# Shaping a minibinder against 5-hydroxyisourate hydrolase

The binder covered a patch of 5-hydroxyisourate hydrolase from Ochrophyta made up of neighboring strands, their flanking loops and an alanine-rich stretch of helix. The binder's first helix reached that helical stretch, while its second lay across the strands.

Target sequence: MDGHQQRLHLLARSQSQSCSRAATRPTMSRSPITSHVLDTARGRPAEGVPMVLHALNGASWTVLGSTLTDSDGRAPGLLPANAVIRPGVYKITFDTAAYFGAIGVQAFYPEVTIVFEIDDASQHYHVPLLLNPYGYSTYRGS

Starting binder, 88 residues: QRARVGLSPAEEREARRRAVRLFRRIYRRLRREGASQELLNALVRMWMTLKSRGISPERRERVARVYERRLDEGGGPSVFEEVLREIQ

Backbone model:
Amino acid sequence: MDGHQQRLHLLARSQSQSCSRAATRPTMSRSPITSHVLDTARGRPAEGVPMVLHALNGASWTVLGSTLTDSDGRAPGLLPANAVIRPGVYKITFDTAAYFGAIGVQAFYPEVTIVFEIDDASQHYHVPLLLNPYGYSTYRGS
Amino acid sequence: QRARVGLSPAEEREARRRAVRLFRRIYRRLRREGASQELLNALVRMWMTLKSRGISPERRERVARVYERRLDEGGGPSVFEEVLREIQ
């Protein structure tokens, strides 16, 4: 039992090493969970979207990080680089009404919450939001 | 006494806009002044907490105005907790 579990951990660790093809550090996140918000109605990144990442612990949600999207629509420091996550259920809540309110646009959703599950904690997970005033979509990116 | 006098939907939308714009102004100011990303993110966390607790846009605006005043008076960015207690 223990030896089997230890071999599984070693395999997971070696899989995670394949993601270390490092680009420039100042402009790229190496965090295990990242996001990006694009304003599809305006065809540009959505700067100034507040967001919060939670992990499900039992029956309650624990905040792992919060940030505001930058001029590229990215979520700087949502989780630290090299943060350790575990398998489980997570959610990101985007305060999209704050974004649209700041630019004077009327919008339908007060917020957007995307719930997702992580099975392999050694991988990188990119959870972007494509956003317009009356609609949104998401997908698992790379 | 003057429990929430019925703000029109337009007045409520405007209050939300003012609160968010002020929050973003403070965020940009702190960033320009060299605040770390961790500190900026703590500010966003506090903002999201106020919203999740149902704090009205008018009260969120007041929190932000008091905080901005404390920064002007030379207070450090971490005085936000003290401001929160004073508004509540």
């Amino acid at each position: 039992m223990d030896g089997h579990q230890q071999r599984l951990h070693l395999l997971a660790r070696s899989q995670s090493q394949s993601c270390s093809r490092a680009a420039t550090r100042p402009t790229m996140s190496r965090s295990p969970i990242t996001s990006h918000v694009l304003d599809t109605a305006r065809g540009r990144p959505a700067e100034g979207v507040p967001m919060v990442l939670h992990a499900l612990n039992g029956a309650s949600w624990t905040v792992l990080g919060s940030t505001l999207t930058d001029s590229d629509g990215r979520a700087p420091g949502l989780l630290p680089a090299n943060a350790v996550i575990r398998p489980g259920v997570y959610k990101i809540t985007f305060d999209t009404a704050a974004y649209f309110g700041a630019i004077g646009v009327q919008a339908f959703y007060p917020e957007v919450t995307i719930v997702f599950e992580i099975d392999d904690a050694s991988q990188h997970y990119h959870v972007p939001l494509l956003l317009n005033p009356y609609g949104y979509s998401t997908y698992r990116g790379s | 006494q003057r429990a929430r006098v019925g703000l029109s939907p337009a007045e409520e939308r405007e209050a939300r806009r003012r609160a968010v714009r002020l929050f973003r102004r403070i965020y940009r100011r702190l960033r320009r002044e060299g605040a770390s990303q961790e500190l900026l993110n703590a500010l966003v966390r506090m903002w999201m907490t106020l919203k999740s607790r149902g704090i009205s846009p008018e009260r969120r605006e007041r929190v932000a105005r008091v905080y901005e005043r404390r920064l002007d008076e030379g207070g450090g960015p971490s005085v936000f907790e003290e401001v929160l207690r004073e508004i509540q």

All structures and binding changes described here were computed, not measured. Each step introduced mutations into the current lead, initially the starting design, and was compared with it.

## Step 1

R18E, V20A and R21Q were predicted to leave the binder sticking about as tightly as before. Position 18 made no steady contact either way. The smaller A20 kept target A98 but lost A102, while Q21 still touched A102 without arginine's hydrogen bond to its backbone. These losses appeared tolerable, perhaps offset by a new salt bridge from binder K51 to target E111. The lead stayed unchanged.

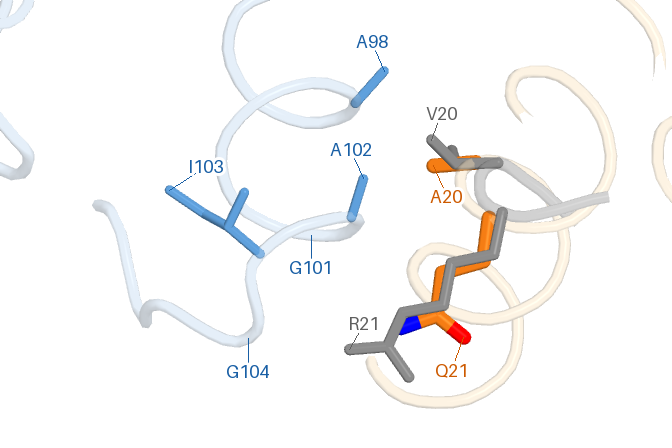
V20A and R21Q near target A98 and A102, with old side chains gray, new ones orange and target residues blue. Dashes in these pictures mark polar contacts in a single prediction; the description keeps to bonds found in a majority of the models.

## Step 2

For F23V, N41K and V44A, predicted affinity was compromised. On helix 2, N41 had hydrogen-bonded to target T67 and the backbones of S66, P76 and G77; lysine merely rested against T67 and G77. A44 no longer reached target P50, and V23 lost a faint contact with L68. Poorer fit along the strands was a plausible cause.

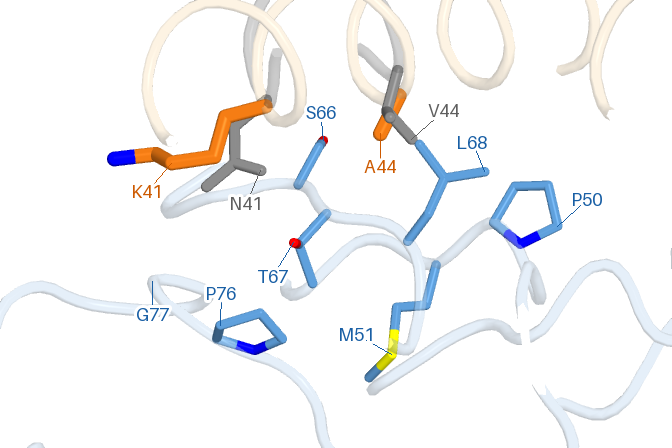
N41K and V44A beside target P50, S66, T67 and G77.

## Step 3

With R17L, Q37F and R45L engineered in, the binder became a looser partner in the model. Each replacement kept its target neighbor (G101, P76 and V63, respectively), and F37 and L45 added G77 and S66. However, binder R21 left target A102 and N41 lost its bond to P76, which may have outweighed the added packing.

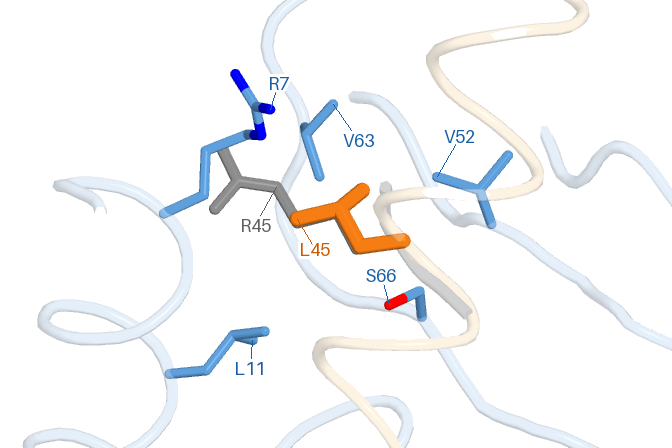
R45L near target V63 and S66, with the old binder overlaid on the new pose.

## Step 4

The predicted effect of F23Y, V44A and M48Q was strongly unfavorable. M48 had spread across target P50, M51, V52 and D95, whereas polar Q48 retained only V52. A44 only grazed the strands, and the binder shifted, with Y23 meeting target P50. Losing nonpolar packing in the middle of helix 2 probably unseated it.

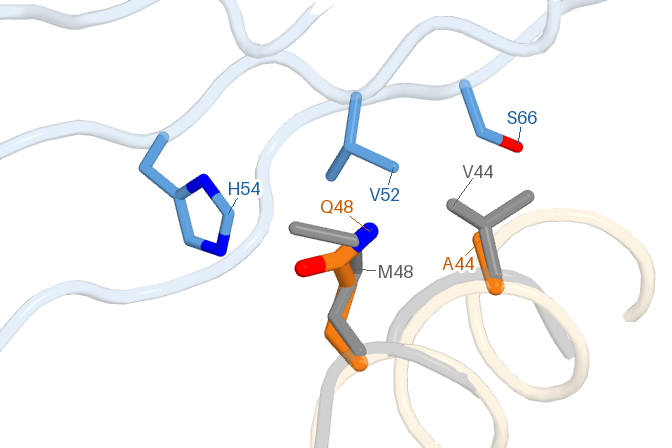
M48Q and V44A near target V52 and S66, with the old binder overlaid on the new pose.

## Step 5

With F23Y, R24K and N41R, predicted binding weakened sharply. Y23 found no steady partner, and K24 traded target A102 for a glancing contact with G48. R41 bonded to target S66 and G77 and reached P80, but lost T67 and P76. The long arginine may have fitted poorly in asparagine's place.

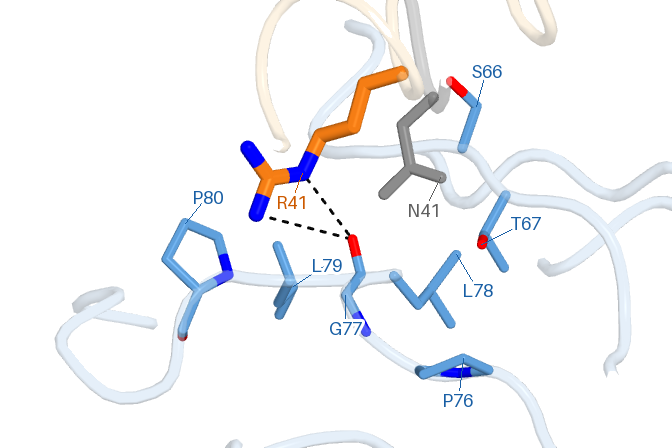
N41R among target S66, G77 and P80.

## Step 6

V20L, N41L and K51V were predicted to make the binder stick far less tightly. No reliable pose emerged, so new contacts could not be read. Leucine lacks the side-chain hydrogen bonding of N41, and valine could not replace the K51 salt bridge to target D95; either might have contributed, as might the change at 20.

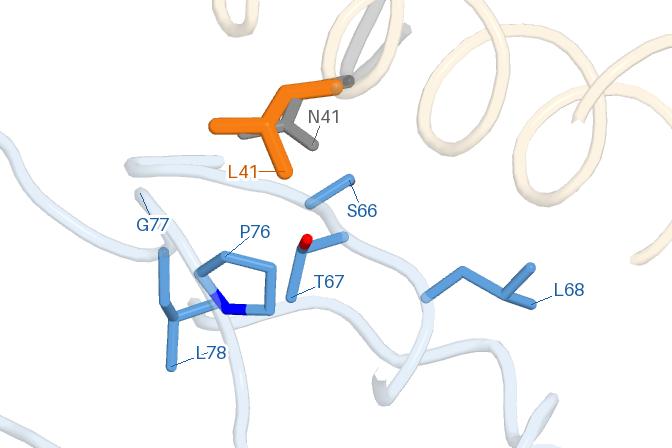
N41L near target S66, T67 and P76, with the variant placed on the earlier pose.

## Step 7

After R24E, R31K and Q37M, computed affinity fell. E24 only brushed target G48 and A102, M37 loosened its contact with P76, and position 31 stayed out of contact. Binder R21 also lost target A102. Glutamate was probably a poor match for this largely nonpolar patch, though its effect was not isolated.

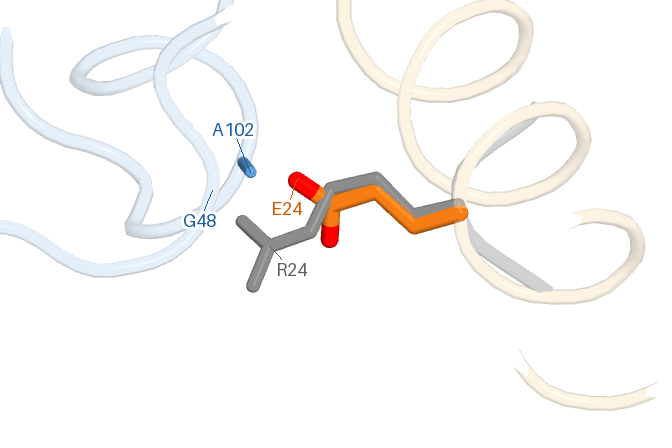
R24E near target G48 and A102, with the old binder overlaid on the new pose.

## Step 8

Introducing R17L, R21W and N41L yielded a much looser predicted partner. The model could not place the binder with confidence. Tryptophan could have crowded target A102, where R21 had bonded, but N41L was shared with step 6 and was also suspect.

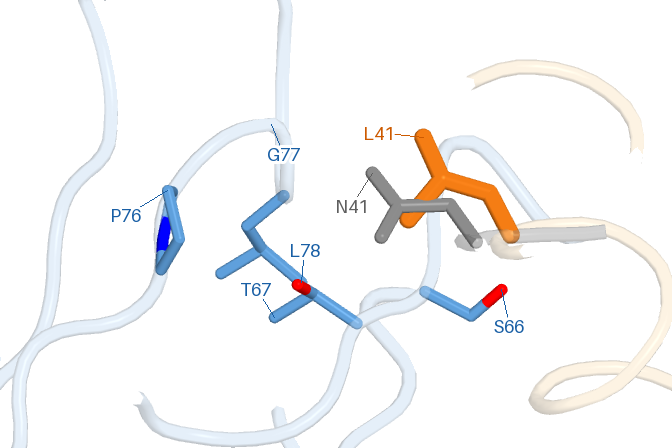
N41L beside target S66, T67, P76 and G77.

## Step 9

R21F, Y27K and N41L were computed to be highly unfavorable, again leaving no dependable pose. Y27 had lain against target L68, a hydrophobic partner less suited to lysine. The recurrence of N41L suggested that its branched, nonpolar side chain did not fit among the target's backbone groups, although it never appeared alone.

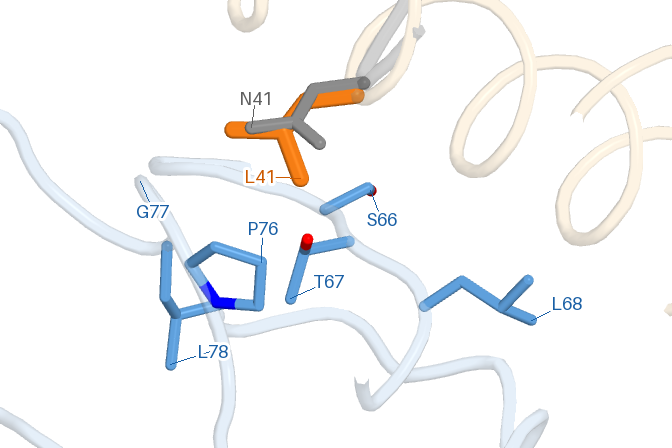
N41L near target S66, P76 and G77, with the variant placed on the earlier pose.

## Step 10

With V20I, R24L and K51H, predicted binding improved. I20 kept target A98 and A102 with a slightly larger side chain. L24 moved from A102 to L68, pairing leucine with leucine, and H51 replaced the salt bridge with hydrogen bonds to target D95 and E111. Better hydrophobic matching on helix 1 was a reasonable explanation, though no single mutation could be credited. All three were carried forward as the current lead.

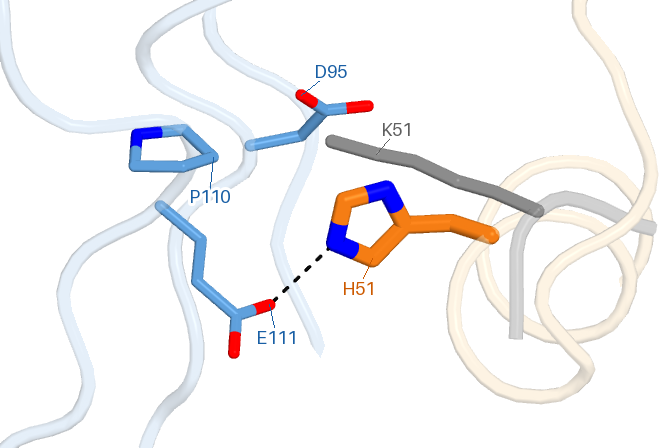
K51H beside target D95, P110 and E111.

## Step 11

I20L, Q37L and M48V were expected to loosen the binder's grip greatly. L20 lost target A102, while L37 kept P76. The short V48 reached only target V52, and nearby binder V44 and W47 lost P50, with W47 also losing its hydrogen bond to D95. As in step 4, methionine's reach seemed hard to replace.

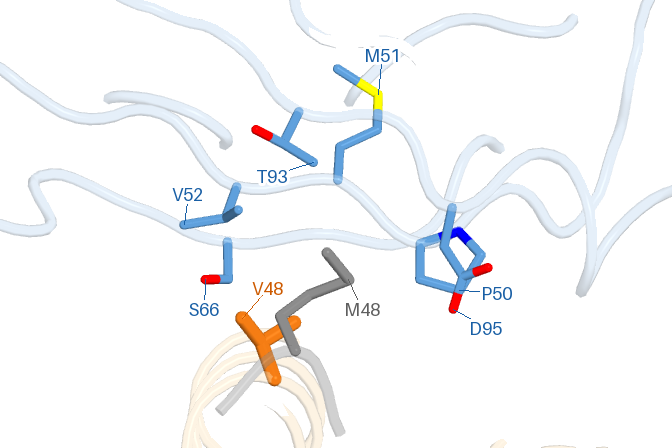
M48V near target P50, M51, V52 and D95.

## Step 12

For H51K, V63A and Y67A, predicted affinity improved. Restoring lysine restored the salt bridge with target D95. Binder positions 63 and 67, on helix 3, had no steady target contact before or after, so any contribution from them was presumably indirect. The charge pair may have helped, but was not tested separately. This variant became the current lead.

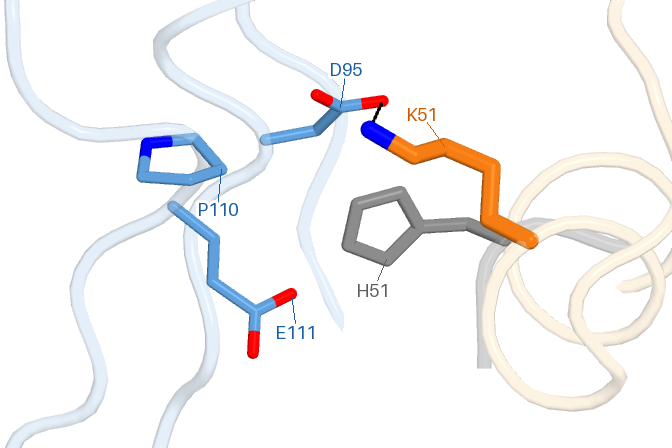
H51K near target D95 and E111.

## Step 13

Engineering in F23L, E38M and N41G left the binder an essentially unchanged partner in the model, and the lead was retained. L23 still grazed target P50, and M38 lost a marginal contact with Q6. G41 gave up asparagine's hydrogen bonds, while binder Q37 formed new ones to target T67 and P76. That compensation, or glycine's lack of bulk, might explain why position 41 tolerated glycine when variants with larger replacements had suffered.

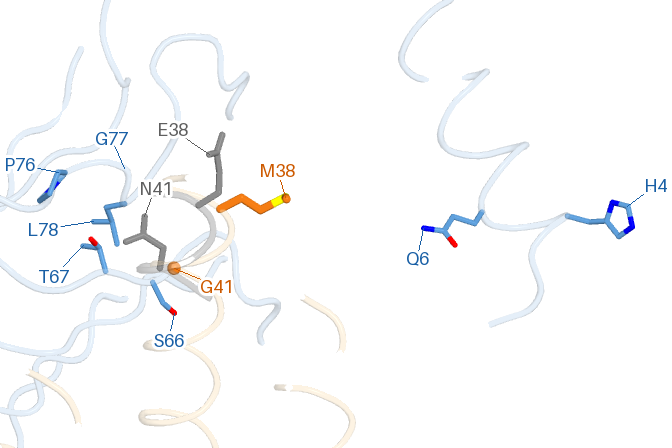
N41G and E38M near target Q6, S66, T67 and P76.

## Step 14

The modelled effect of R17H, I20L and K51M was severely unfavorable. H17 lost target G101, although L20 kept A98 and A102. Uncharged M51 hardly reached target D95, and binder W47 lost its bond to that residue too. Leaving the aspartate without these polar partners was a likely cost, though leucine at 20 had also accompanied earlier steep declines.

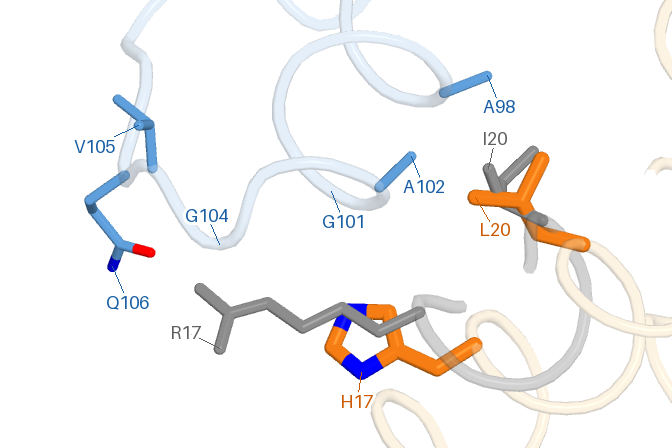
I20L and R17H near target A98, G101 and A102.

## Step 15

With R31A, R45H and G75A, predicted binding held steady, so the lead stood. H45 lay against target V63 as arginine had, suggesting that this contact did not need a full positive charge. A31 gave up only a faint touch on target E47, and loop position 75 had no steady contact.

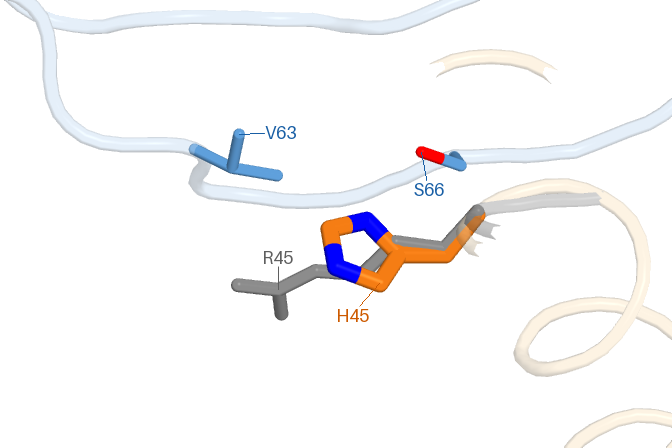
R45H beside target V63 and S66.

## Step 16

I20A, R59E and A63V were predicted to leave the binder holding on much as before, and were not kept. A20 retained target A98 and lost A102, echoing step 1, while the helix 3 positions remained out of contact. Position 20 thus seemed to tolerate a small side chain.

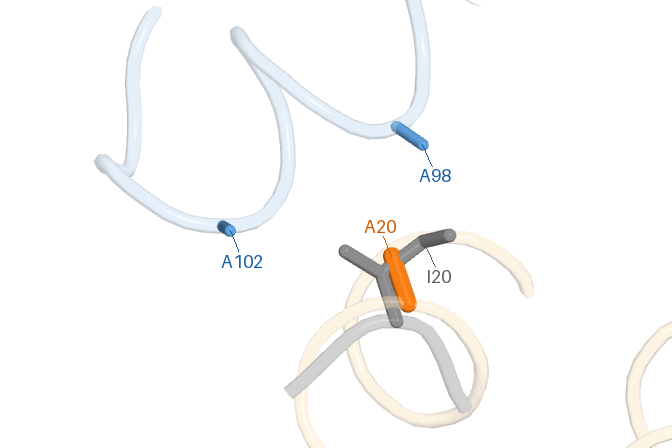
I20A facing target A98 and A102.

## Step 17

After R28Q, A35I and E38K, computed affinity was about the same, and the lead remained. Q28 brushed target E47 and L68, while I35 and K38 had no steady partners. Binder V44 and W47 lost target P50, and W47 its bond to D95, so those contacts alone probably did not explain the declines in steps 11 and 14.

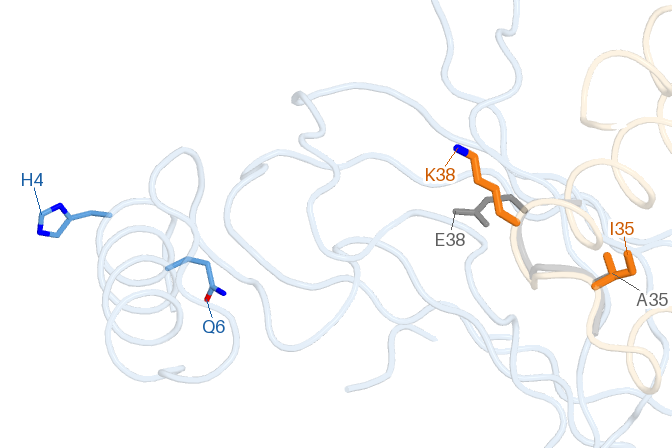
E38K and A35I, shown with target H4 and Q6.

## Step 18

With R17W, Q37Y and R45L built in, the target was predicted to find the binder a comparable partner. W17 extended from target G101 over G104, V105 and Q106, and L45 added S66. However, the binder shifted, and Y37 and N41 lost hold of target P76. Gains at one end may have cancelled losses at the other, and the lead was unchanged.

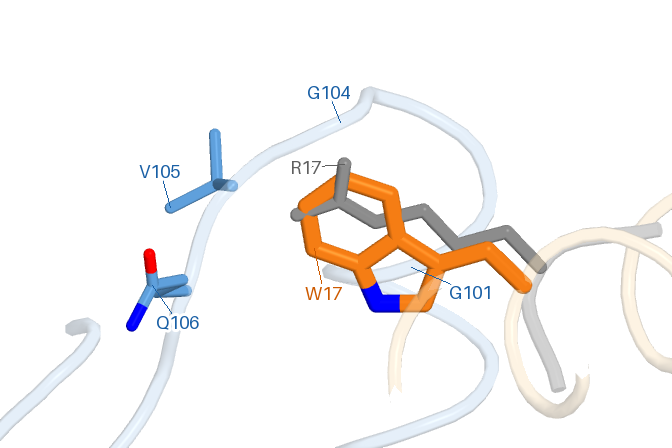
R17W against target G101, G104, V105 and Q106.

## Step 19

R13K, R17Y and Y27Q were unfavorable in the prediction. K13 lost a slight contact with target Q106, and Y17 left G101. Q27 still met target L68, but the pose moved, separating binder I20 and R21 from A102 and L24 from L68. Helix 1 appeared less well seated.

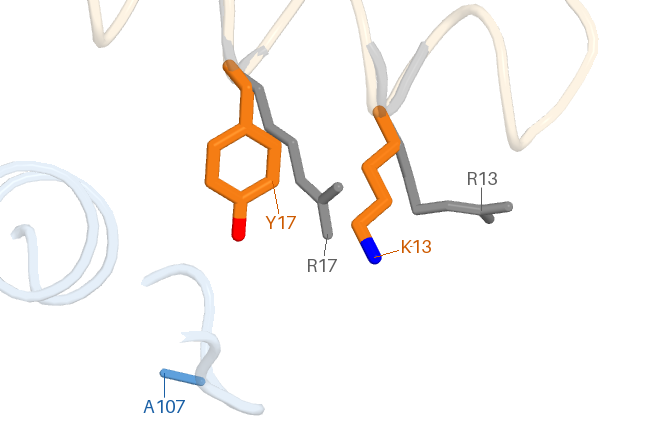
R17Y and R13K near target A107, with the old binder overlaid on the new pose.

## What the target wants

The best design came from step 12. It differed from the start by V20I, R24L, V63A and Y67A, and was predicted to bind better, with a confidently modelled interface.

Final binder: QRARVGLSPAEEREARRRAIRLFLRIYRRLRREGASQELLNALVRMWMTLKSRGISPERRERAARVAERRLDEGGGPSVFEEVLREIQ

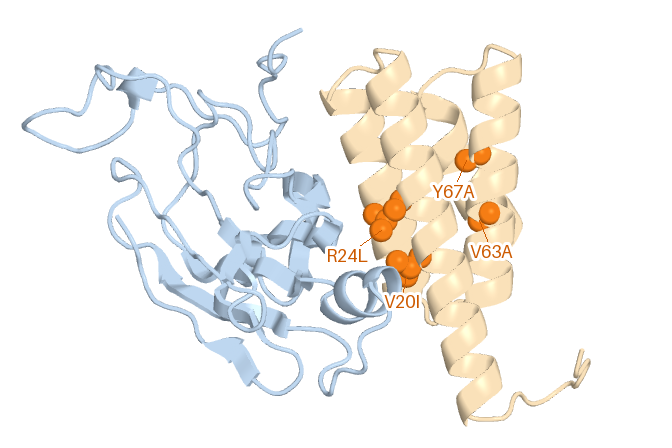
The final complex, with the target pale blue, the binder pale orange and the changed side chains as orange spheres.

Because mutations came in groups, these preferences were inferences. On helix 2, the predictions favored a long, nonpolar methionine at 48 over target P50, M51 and V52, with valine at 44 and tryptophan at 47 alongside. Position 51 suited a polar partner for target D95, either lysine or histidine. At 41, asparagine bonded around target S66, T67, P76 and G77, and glycine was tolerated.

On helix 1, the predictions favored isoleucine at 20 against target A98 and A102, although alanine was acceptable, and leucine at 24 with tyrosine at 27 against target L68. Arginines at 17 and 21 held the edge at target G101 and A102.

The predictions argued against leucine, lysine or arginine at 41, shorter side chains at 44 and 48, nonpolar residues at 51, and leucine at 20. Extra contacts at the rim brought no predicted gain by themselves.